The target is the archaeal large ribosomal subunit protein eL31: MEEKILKIPLGKVRKHSRHSRANKAVKVAKEELSKHLKLDKDDIYLDQGINEKIWENGIQNPPSKIKVRAMKFEDGVAEVELAEE

The starting binder is a nanobody: QVQLVESGGGLVQPGGSLRLSCAASGFWLYIYYINWVRQPPGKGLEWVSAISGDGDKTYYADSVEGRFTIIRDNDKKMVYLQMTSLKTEDTAVYYCARVPPKYPPGYALPYAPEGQGTQVTVSS

Backbone model:
Amino acid sequence: MEEKILKIPLGKVRKHSRHSRANKAVKVAKEELSKHLKLDKDDIYLDQGINEKIWENGIQNPPSKIKVRAMKFEDGVAEVELAEE
Amino acid sequence: QVQLVESGGGLVQPGGSLRLSCAASGFWLYIYYINWVRQPPGKGLEWVSAISGDGDKTYYADSVEGRFTIIRDNDKKMVYLQMTSLKTEDTAVYYCARVPPKYPPGYALPYAPEGQGTQVTVSS
């Protein structure tokens, strides 16, 4: 088991239409995590709190970054949640 | 960190019942299939039962179907094996094992018990 604290930039969503930014932010987050963790996106599981954080200001206003704690297990699964602060 | 702790075994007579428990910690239980496997005396591991992460799908070996029921309680982080109509052939150490959801039940990947298991002895 390996733990990492990661800051995930979501700025790429700005190039998408405002009505889809939150959906794209979730996708961008999984893409960034896949690179950092060296795992397929389908093996990365996001805590519901991350979705709530991305959507809390509506579909047009996702945050520019999120800080997460990722737990990568030996079986090739990652659990990811919001980090404190 | 990752822990699966089996309990509930014991000595029972043929035809009796037991409920085994599997307590999970250190990981998000709802992600994983949980399997029960057993090791009879002097033999290798034998697959018994599996349950999907959300509990929608359950699977049983032919030798136990109709007698055993696998149950999961994700809120309590527990998986159970309710055993009825026990036979002497059910004597074994029973283990629970987690399997990532991309490996369907019956997959040949090793059943990798993580706990000490719980002994079930069916004898008159």
């Amino acid at each position: 088991m390996e733990e990492k604290i990661l800051k995930i930039p979501l700025g790429k969503v700005r190039k998408h239409s405002r009505h889809s930014r939150a959906n794209k932010a979730v996708k961008v987050a999984k893409e960034e995590l896949s690179k950092h963790l060296k795992l397929d996106k389908d093996d990365i599981y996001l805590d519901q709190g991350i979705n709530e954080k991305i959507w809390e200001n509506g579909i047009q206003n996702p945050p520019s970054k999120i800080k997460v704690r990722a737990m990568k297990f030996e079986d090739g699964v990652a659990e990811v949640e919001l980090a404190e602060e | 960190q990752v822990q699966l702790v089996e309990s509930g075994g014991g000595l029972v007579q043929p035809g009796g019942s037991l409920r085994l428990s599997c307590a999970a910690s250190g990981f998000w239980l709802y992600i994983y299939y949980i399997n029960w496997v057993r090791q009879p005396p002097g033999k290798g591991l034998e697959w018994v039962s599996a349950i999907s992460g959300d509990g929608d799908k359950t699977y049983y070996a032919d030798s136990v179907e109709g007698r055993f029921t696998i149950i999961r309680d994700n809120d309590k982080k527990m998986v159970y094996l309710q055993m009825t109509s026990l036979k002497t052939e059910d004597t074994a150490v029973y283990y629970c094992a987690r399997v990532p959801p991309k490996y369907p039940p019956g997959y040949a990947l090793p059943y990798a018990p993580e706990g000490q298991g719980t002994q079930v002895t069916v004898s008159s």

The site is a set of target strands where Y45, F73 and V77 offer nonpolar surface among acidic residues, including E79, helical D43 and loop residue D75. Numbering is sequential along each chain, with no antibody scheme. All structures are computed, and each change in binding reflects a model's assessment of the interface, not a measurement. Each round starts from the best design so far, the parent, and every replacement is in the binder.

What happens with W28V, P101W and K102N? W28 rests on target Y45, D47 and E79 and hydrogen-bonds to E79, P101 grazes Y45, and K102 forms a salt bridge with target D43.

The predicted effect is strongly negative. The model cannot place the binder reliably. Lost aromatic packing and charge pairing are plausible causes, though the replacements cannot be separated.

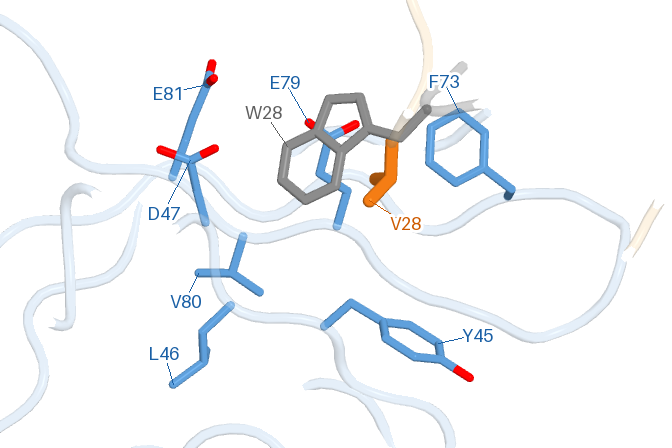
W28V near target Y45, D47 and E79, with the old side chain gray, the new one orange and target residues blue. These views use one predicted model apiece and draw its polar contacts as dashes; the text follows the consensus of the predictions, so the two can differ.

What about F27I alone, replacing a ring that lies against target F73?

This has a large negative predicted effect, leaving no dependable binding geometry. Branched isoleucine probably cannot reproduce the fit between the aromatic rings.

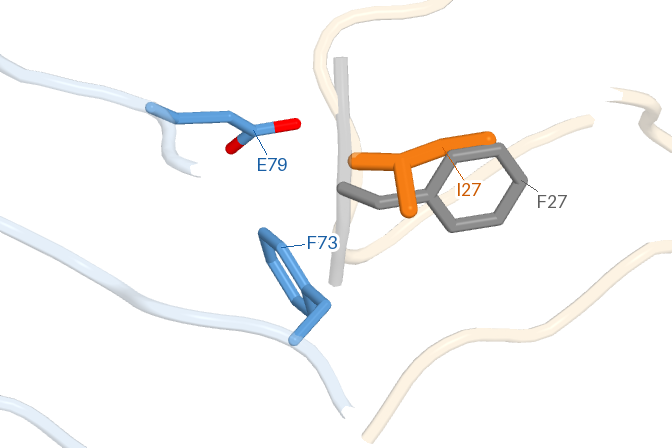
F27I beside target F73 and E79.

How does Y32R fare, given that the tyrosine touches target D75 and V77 and hydrogen-bonds to D75?

Its predicted effect is positive, and it becomes the parent. R32 keeps the V77 contact and forms salt bridges with target D75 and E79, suggesting that a long cationic side chain suits this acidic patch. Binder W28 also gains contact with target L46, while binder I31 loses target V77.

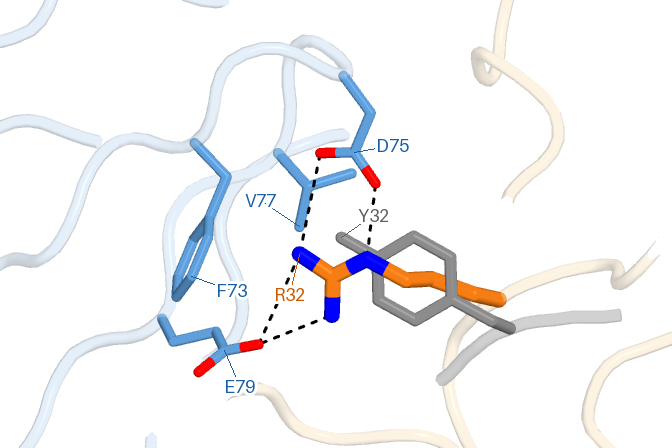
Y32R among target F73, D75, V77 and E79.

What follows from I31M, P100K and P101T? In this parent, I31 leans on target Y45, P100 skims target D75, and P101 sits against D75 and V77.

The prediction is sharply negative, with no credible complex. Removing both prolines may loosen the loop more than an added positive charge can offset.

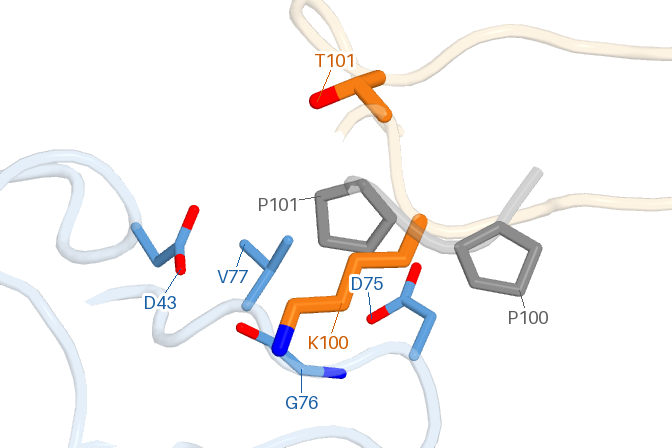
P100K and P101T overlaid on the parent's pose, near target D43, D75 and V77.

And F27Y, R32G and P101A, where F27 meets target F73, R32 pairs with target D75 and E79, and P101 covers D75 and V77?

Together they have a strongly negative predicted effect. The new contacts are uncertain, but glycine cannot make arginine's salt bridges, a likely part of the cost.

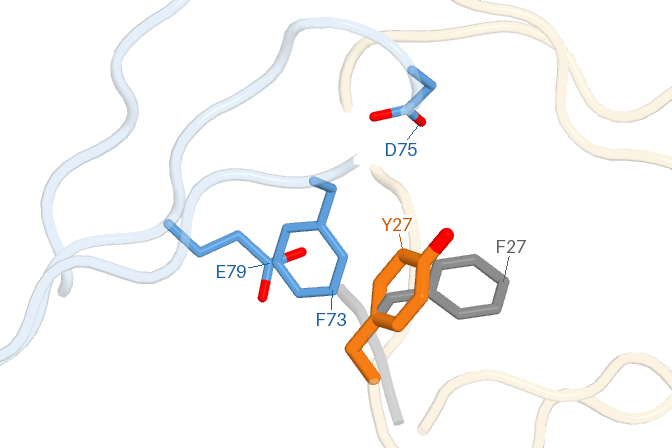
F27Y overlaid on the parent's pose, near target F73, D75 and E79.

Does A108P matter, at a position with no steady target contact?

The predicted effect is about neutral, and the parent stays. Proline makes no lasting contact either, and the backbone apparently tolerates it.

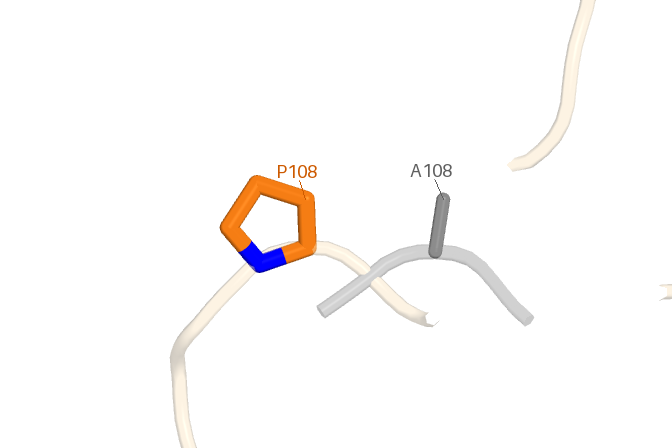
A108P, with no target residue close enough to draw.

Does Y30D matter, where the tyrosine likewise has no steady target contact?

Here the predicted effect is heavily negative, and the binder has no reliable placement. Direct contacts do not explain this. Aspartate may be repelled by the acidic site, or the tyrosine may support its own loop.

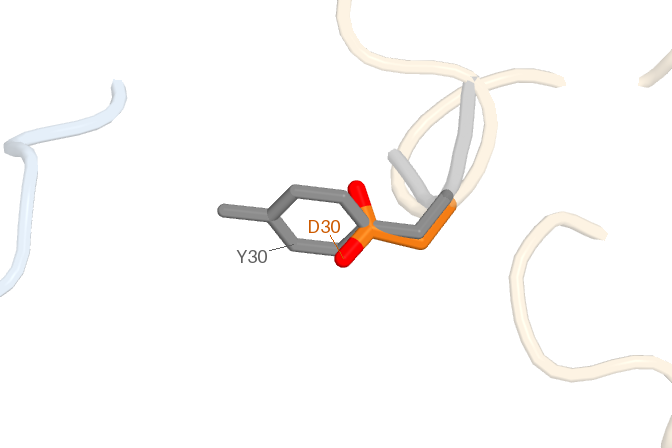
Y30D overlaid on the parent's pose, with no target residue close enough to draw.

What do W28R, P100H and P101H do? W28 now spans target Y45, L46, D47, E79 and V80, while the prolines lie by target D75, with P101 also on V77.

Their predicted effect is strongly negative, with no trustworthy pose. Arginine's charge may be a poor substitute for tryptophan's broad ring, though the histidines could also be responsible.

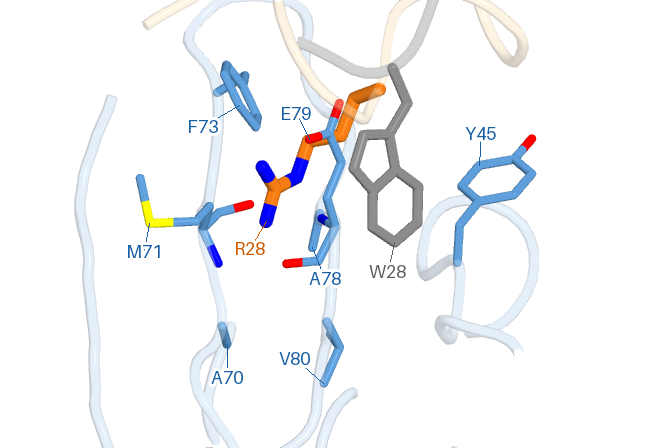
W28R overlaid on the parent's pose, near target Y45, F73 and E79.

How about G26V, F27G and W28Y, where G26 brushes target F73, F27 presses against it, and W28 covers the patch around target Y45?

A large negative effect is predicted, and the docking becomes uncertain. Tyrosine keeps position 28 aromatic, but losing the neighboring ring and a flexible glycine may disrupt the loop.

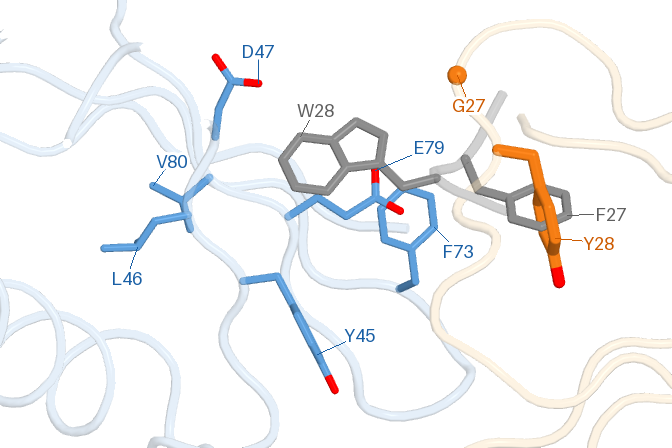
W28Y and F27G overlaid on the parent's pose, near target Y45, F73 and E79.

What comes of W28I, R98H and K102R? Besides W28's strand contacts, these involve R98's salt bridge to target D75 and K102's to target D40 and D43.

The predicted effect is steeply negative, without a dependable complex. Isoleucine offers less surface and histidine is mostly uncharged, so both packing and charge pairing could suffer.

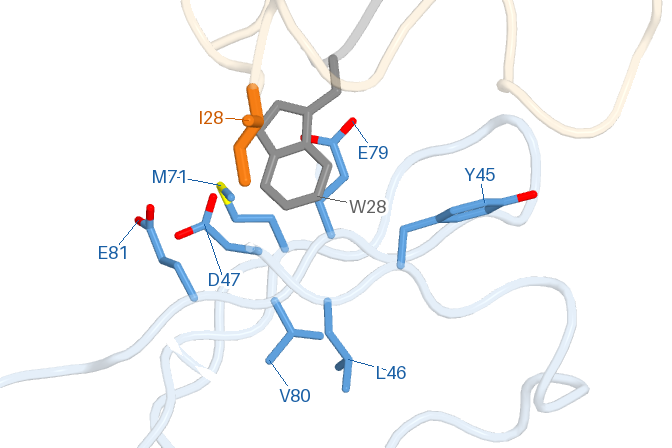
W28I near target Y45, L46, D47 and E79.

What if the only replacement is P100I, where proline just grazes target D75?

The prediction turns strongly negative, and no clear binding mode remains. So light a contact hardly explains this, which suggests that proline matters for loop shape.

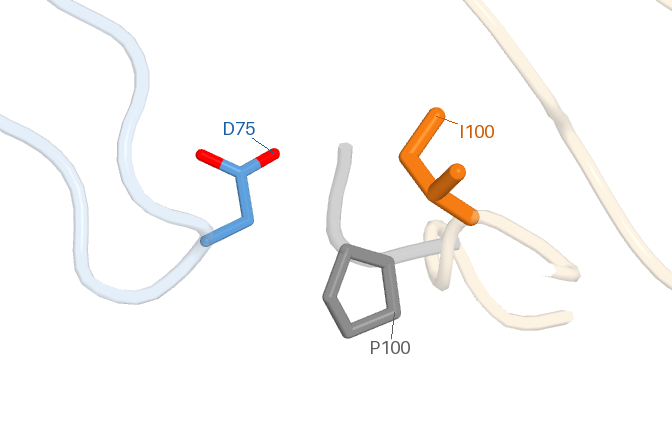
P100I overlaid on the parent's pose, beside target D75.

How do W28R, R32Y and P101I fare, given W28's packing around target Y45, R32's bridges to target D75 and E79, and P101's contact with D75 and V77?

They carry a large negative predicted effect, with the placement unresolved. The return to tyrosine undoes an earlier gain, and the other replacements may add to the loss.

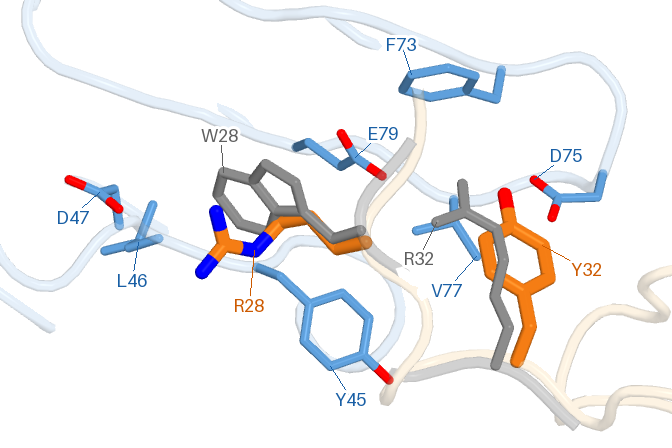
W28R and R32Y overlaid on the parent's pose, near target Y45, D75 and E79.

What of F27K, W28K and R32N, whose original residues engage target F73, the Y45 patch, and D75 and E79, respectively?

The predicted effect is again strongly negative, and no convincing pose emerges. Even near acids, lysines seem unable to make up for removing the rings and the arginine.

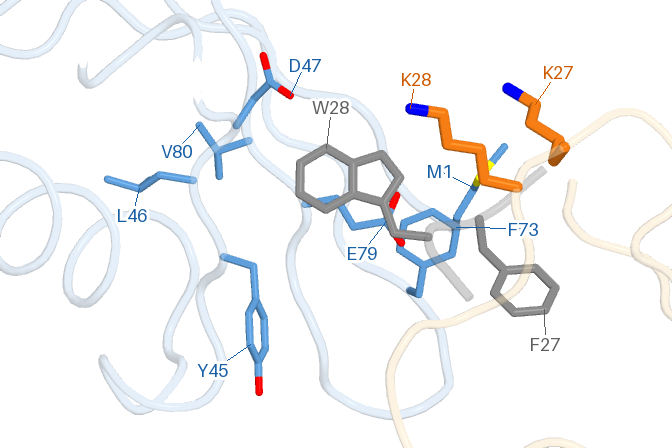
W28K and F27K overlaid on the parent's pose, near target Y45, F73 and E79.

What happens with Y33N, P101N and P105I, where only P101 steadily touches the target, at D75 and V77?

A positive effect is predicted, and all three pass into the parent. N101 hydrogen-bonds to target D43, makes a backbone-to-backbone hydrogen bond with D75, and nestles against G76 and V77, although binder K102 loses its D43 bridge. N33 and I105 make no steady contact. N101's polar bonds are the likeliest explanation, but this round does not isolate them.

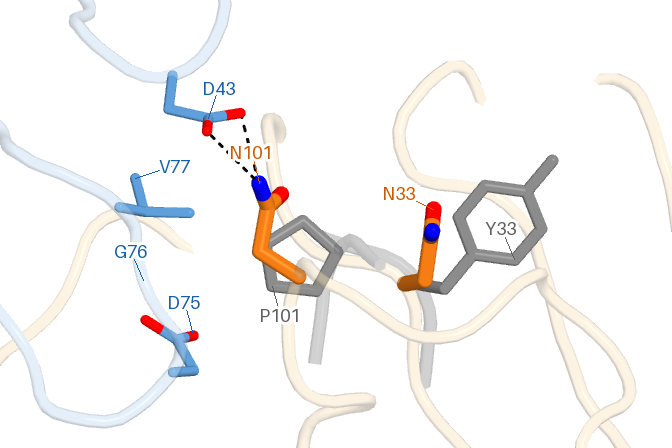
P101N and Y33N, with target D43, D75, G76 and V77.

And L29F, R32Y and N101K? L29 has no steady target contact, R32 bridges to target D75 and E79, and N101 bonds with target D43 and D75.

The combination is strongly negative in the prediction, leaving the interface undefined. Giving up R32's charge and N101's compact amide probably contributes.

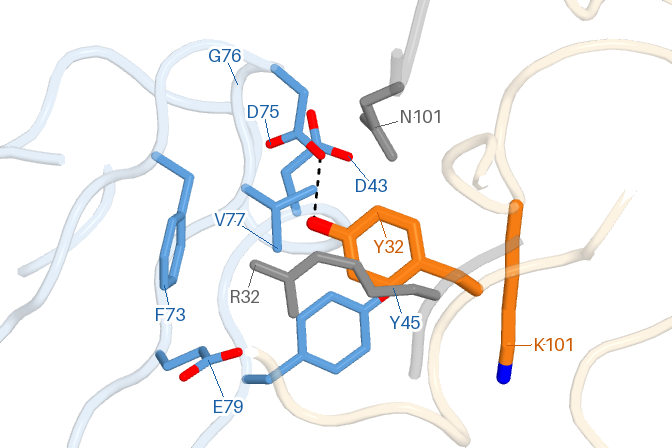
R32Y and N101K near target D43, D75, V77 and E79.

What do G26L, W28N and I31V bring, where G26 skims target M1 and F73, W28 lies across the target strands, and I31 meets target Y45?

They bring a large negative predicted effect and no reliable pose. Smaller side chains at 28 and 31 may leave target Y45 poorly covered.

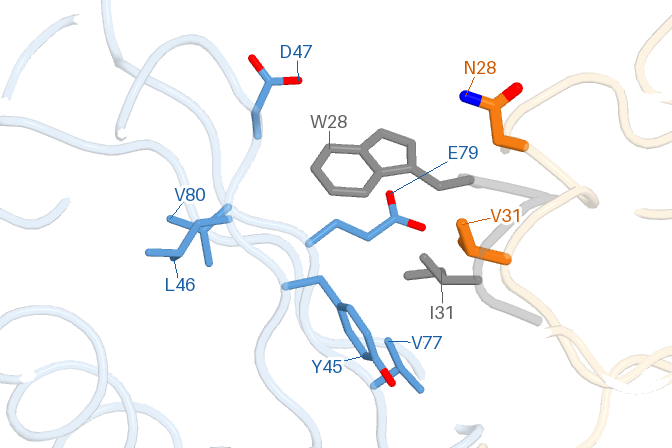
W28N and I31V overlaid on the parent's pose, near target Y45, D47 and E79.

How do I34M, G53V and K57T fare, when none of the old residues steadily contacts the target?

The predicted effect is positive, and all three are kept. The new residues make no steady contact either, but binder N101 gains a hydrogen bond to the backbone of target G76, and binder K102 regains its bridge to target D43. An indirect adjustment of the loops is plausible, with no single replacement identifiable as the cause.

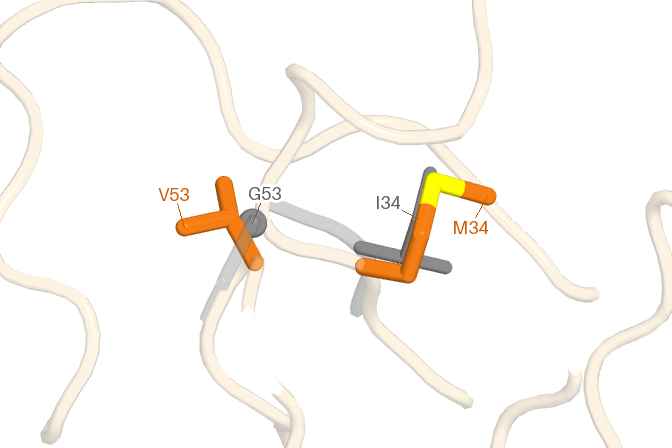
I34M and G53V, with no target residue close enough to draw.

Which design comes out best overall?

It carries Y32R, Y33N, I34M, G53V, K57T, P101N and P105I. Its predicted binding is far better than the starting binder's, with moderate confidence in the modelled interface. Its sequence is: QVQLVESGGGLVQPGGSLRLSCAASGFWLYIRNMNWVRQPPGKGLEWVSAISVDGDTTYYADSVEGRFTIIRDNDKKMVYLQMTSLKTEDTAVYYCARVPNKYPIGYALPYAPEGQGTQVTVSS

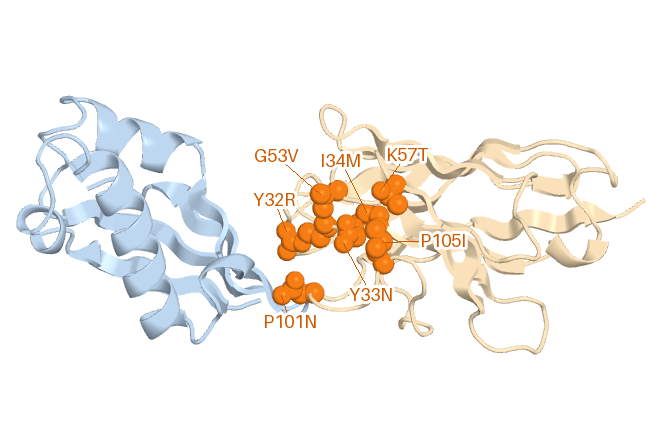
The final complex, with the target pale blue, the binder pale orange and side chains that differ from the start as orange spheres.

What does this target want from a binder?

The predictions favor nonpolar packing flanked by well-placed positive charges. Binder V2 and F27 cover target F73, binder I31 meets target Y45, and binder W28 spreads over target Y45, L46, D47 and E79 while hydrogen-bonding to E79. Every variant lacking W28 fares much worse, although each carries other replacements too. Binder R32 pairs with target D75 and E79, R98 with target D75, and K102 with target D43. At binder position 101, a small amide appears to suit target D43 and the backbone of D75 and G76.

The predictions disfavor trading the binder's aromatic rings for charges, as well as isoleucine at 27, aspartate at 30 and isoleucine in place of P100. The last two show that a residue with little or no target contact is not necessarily free to change.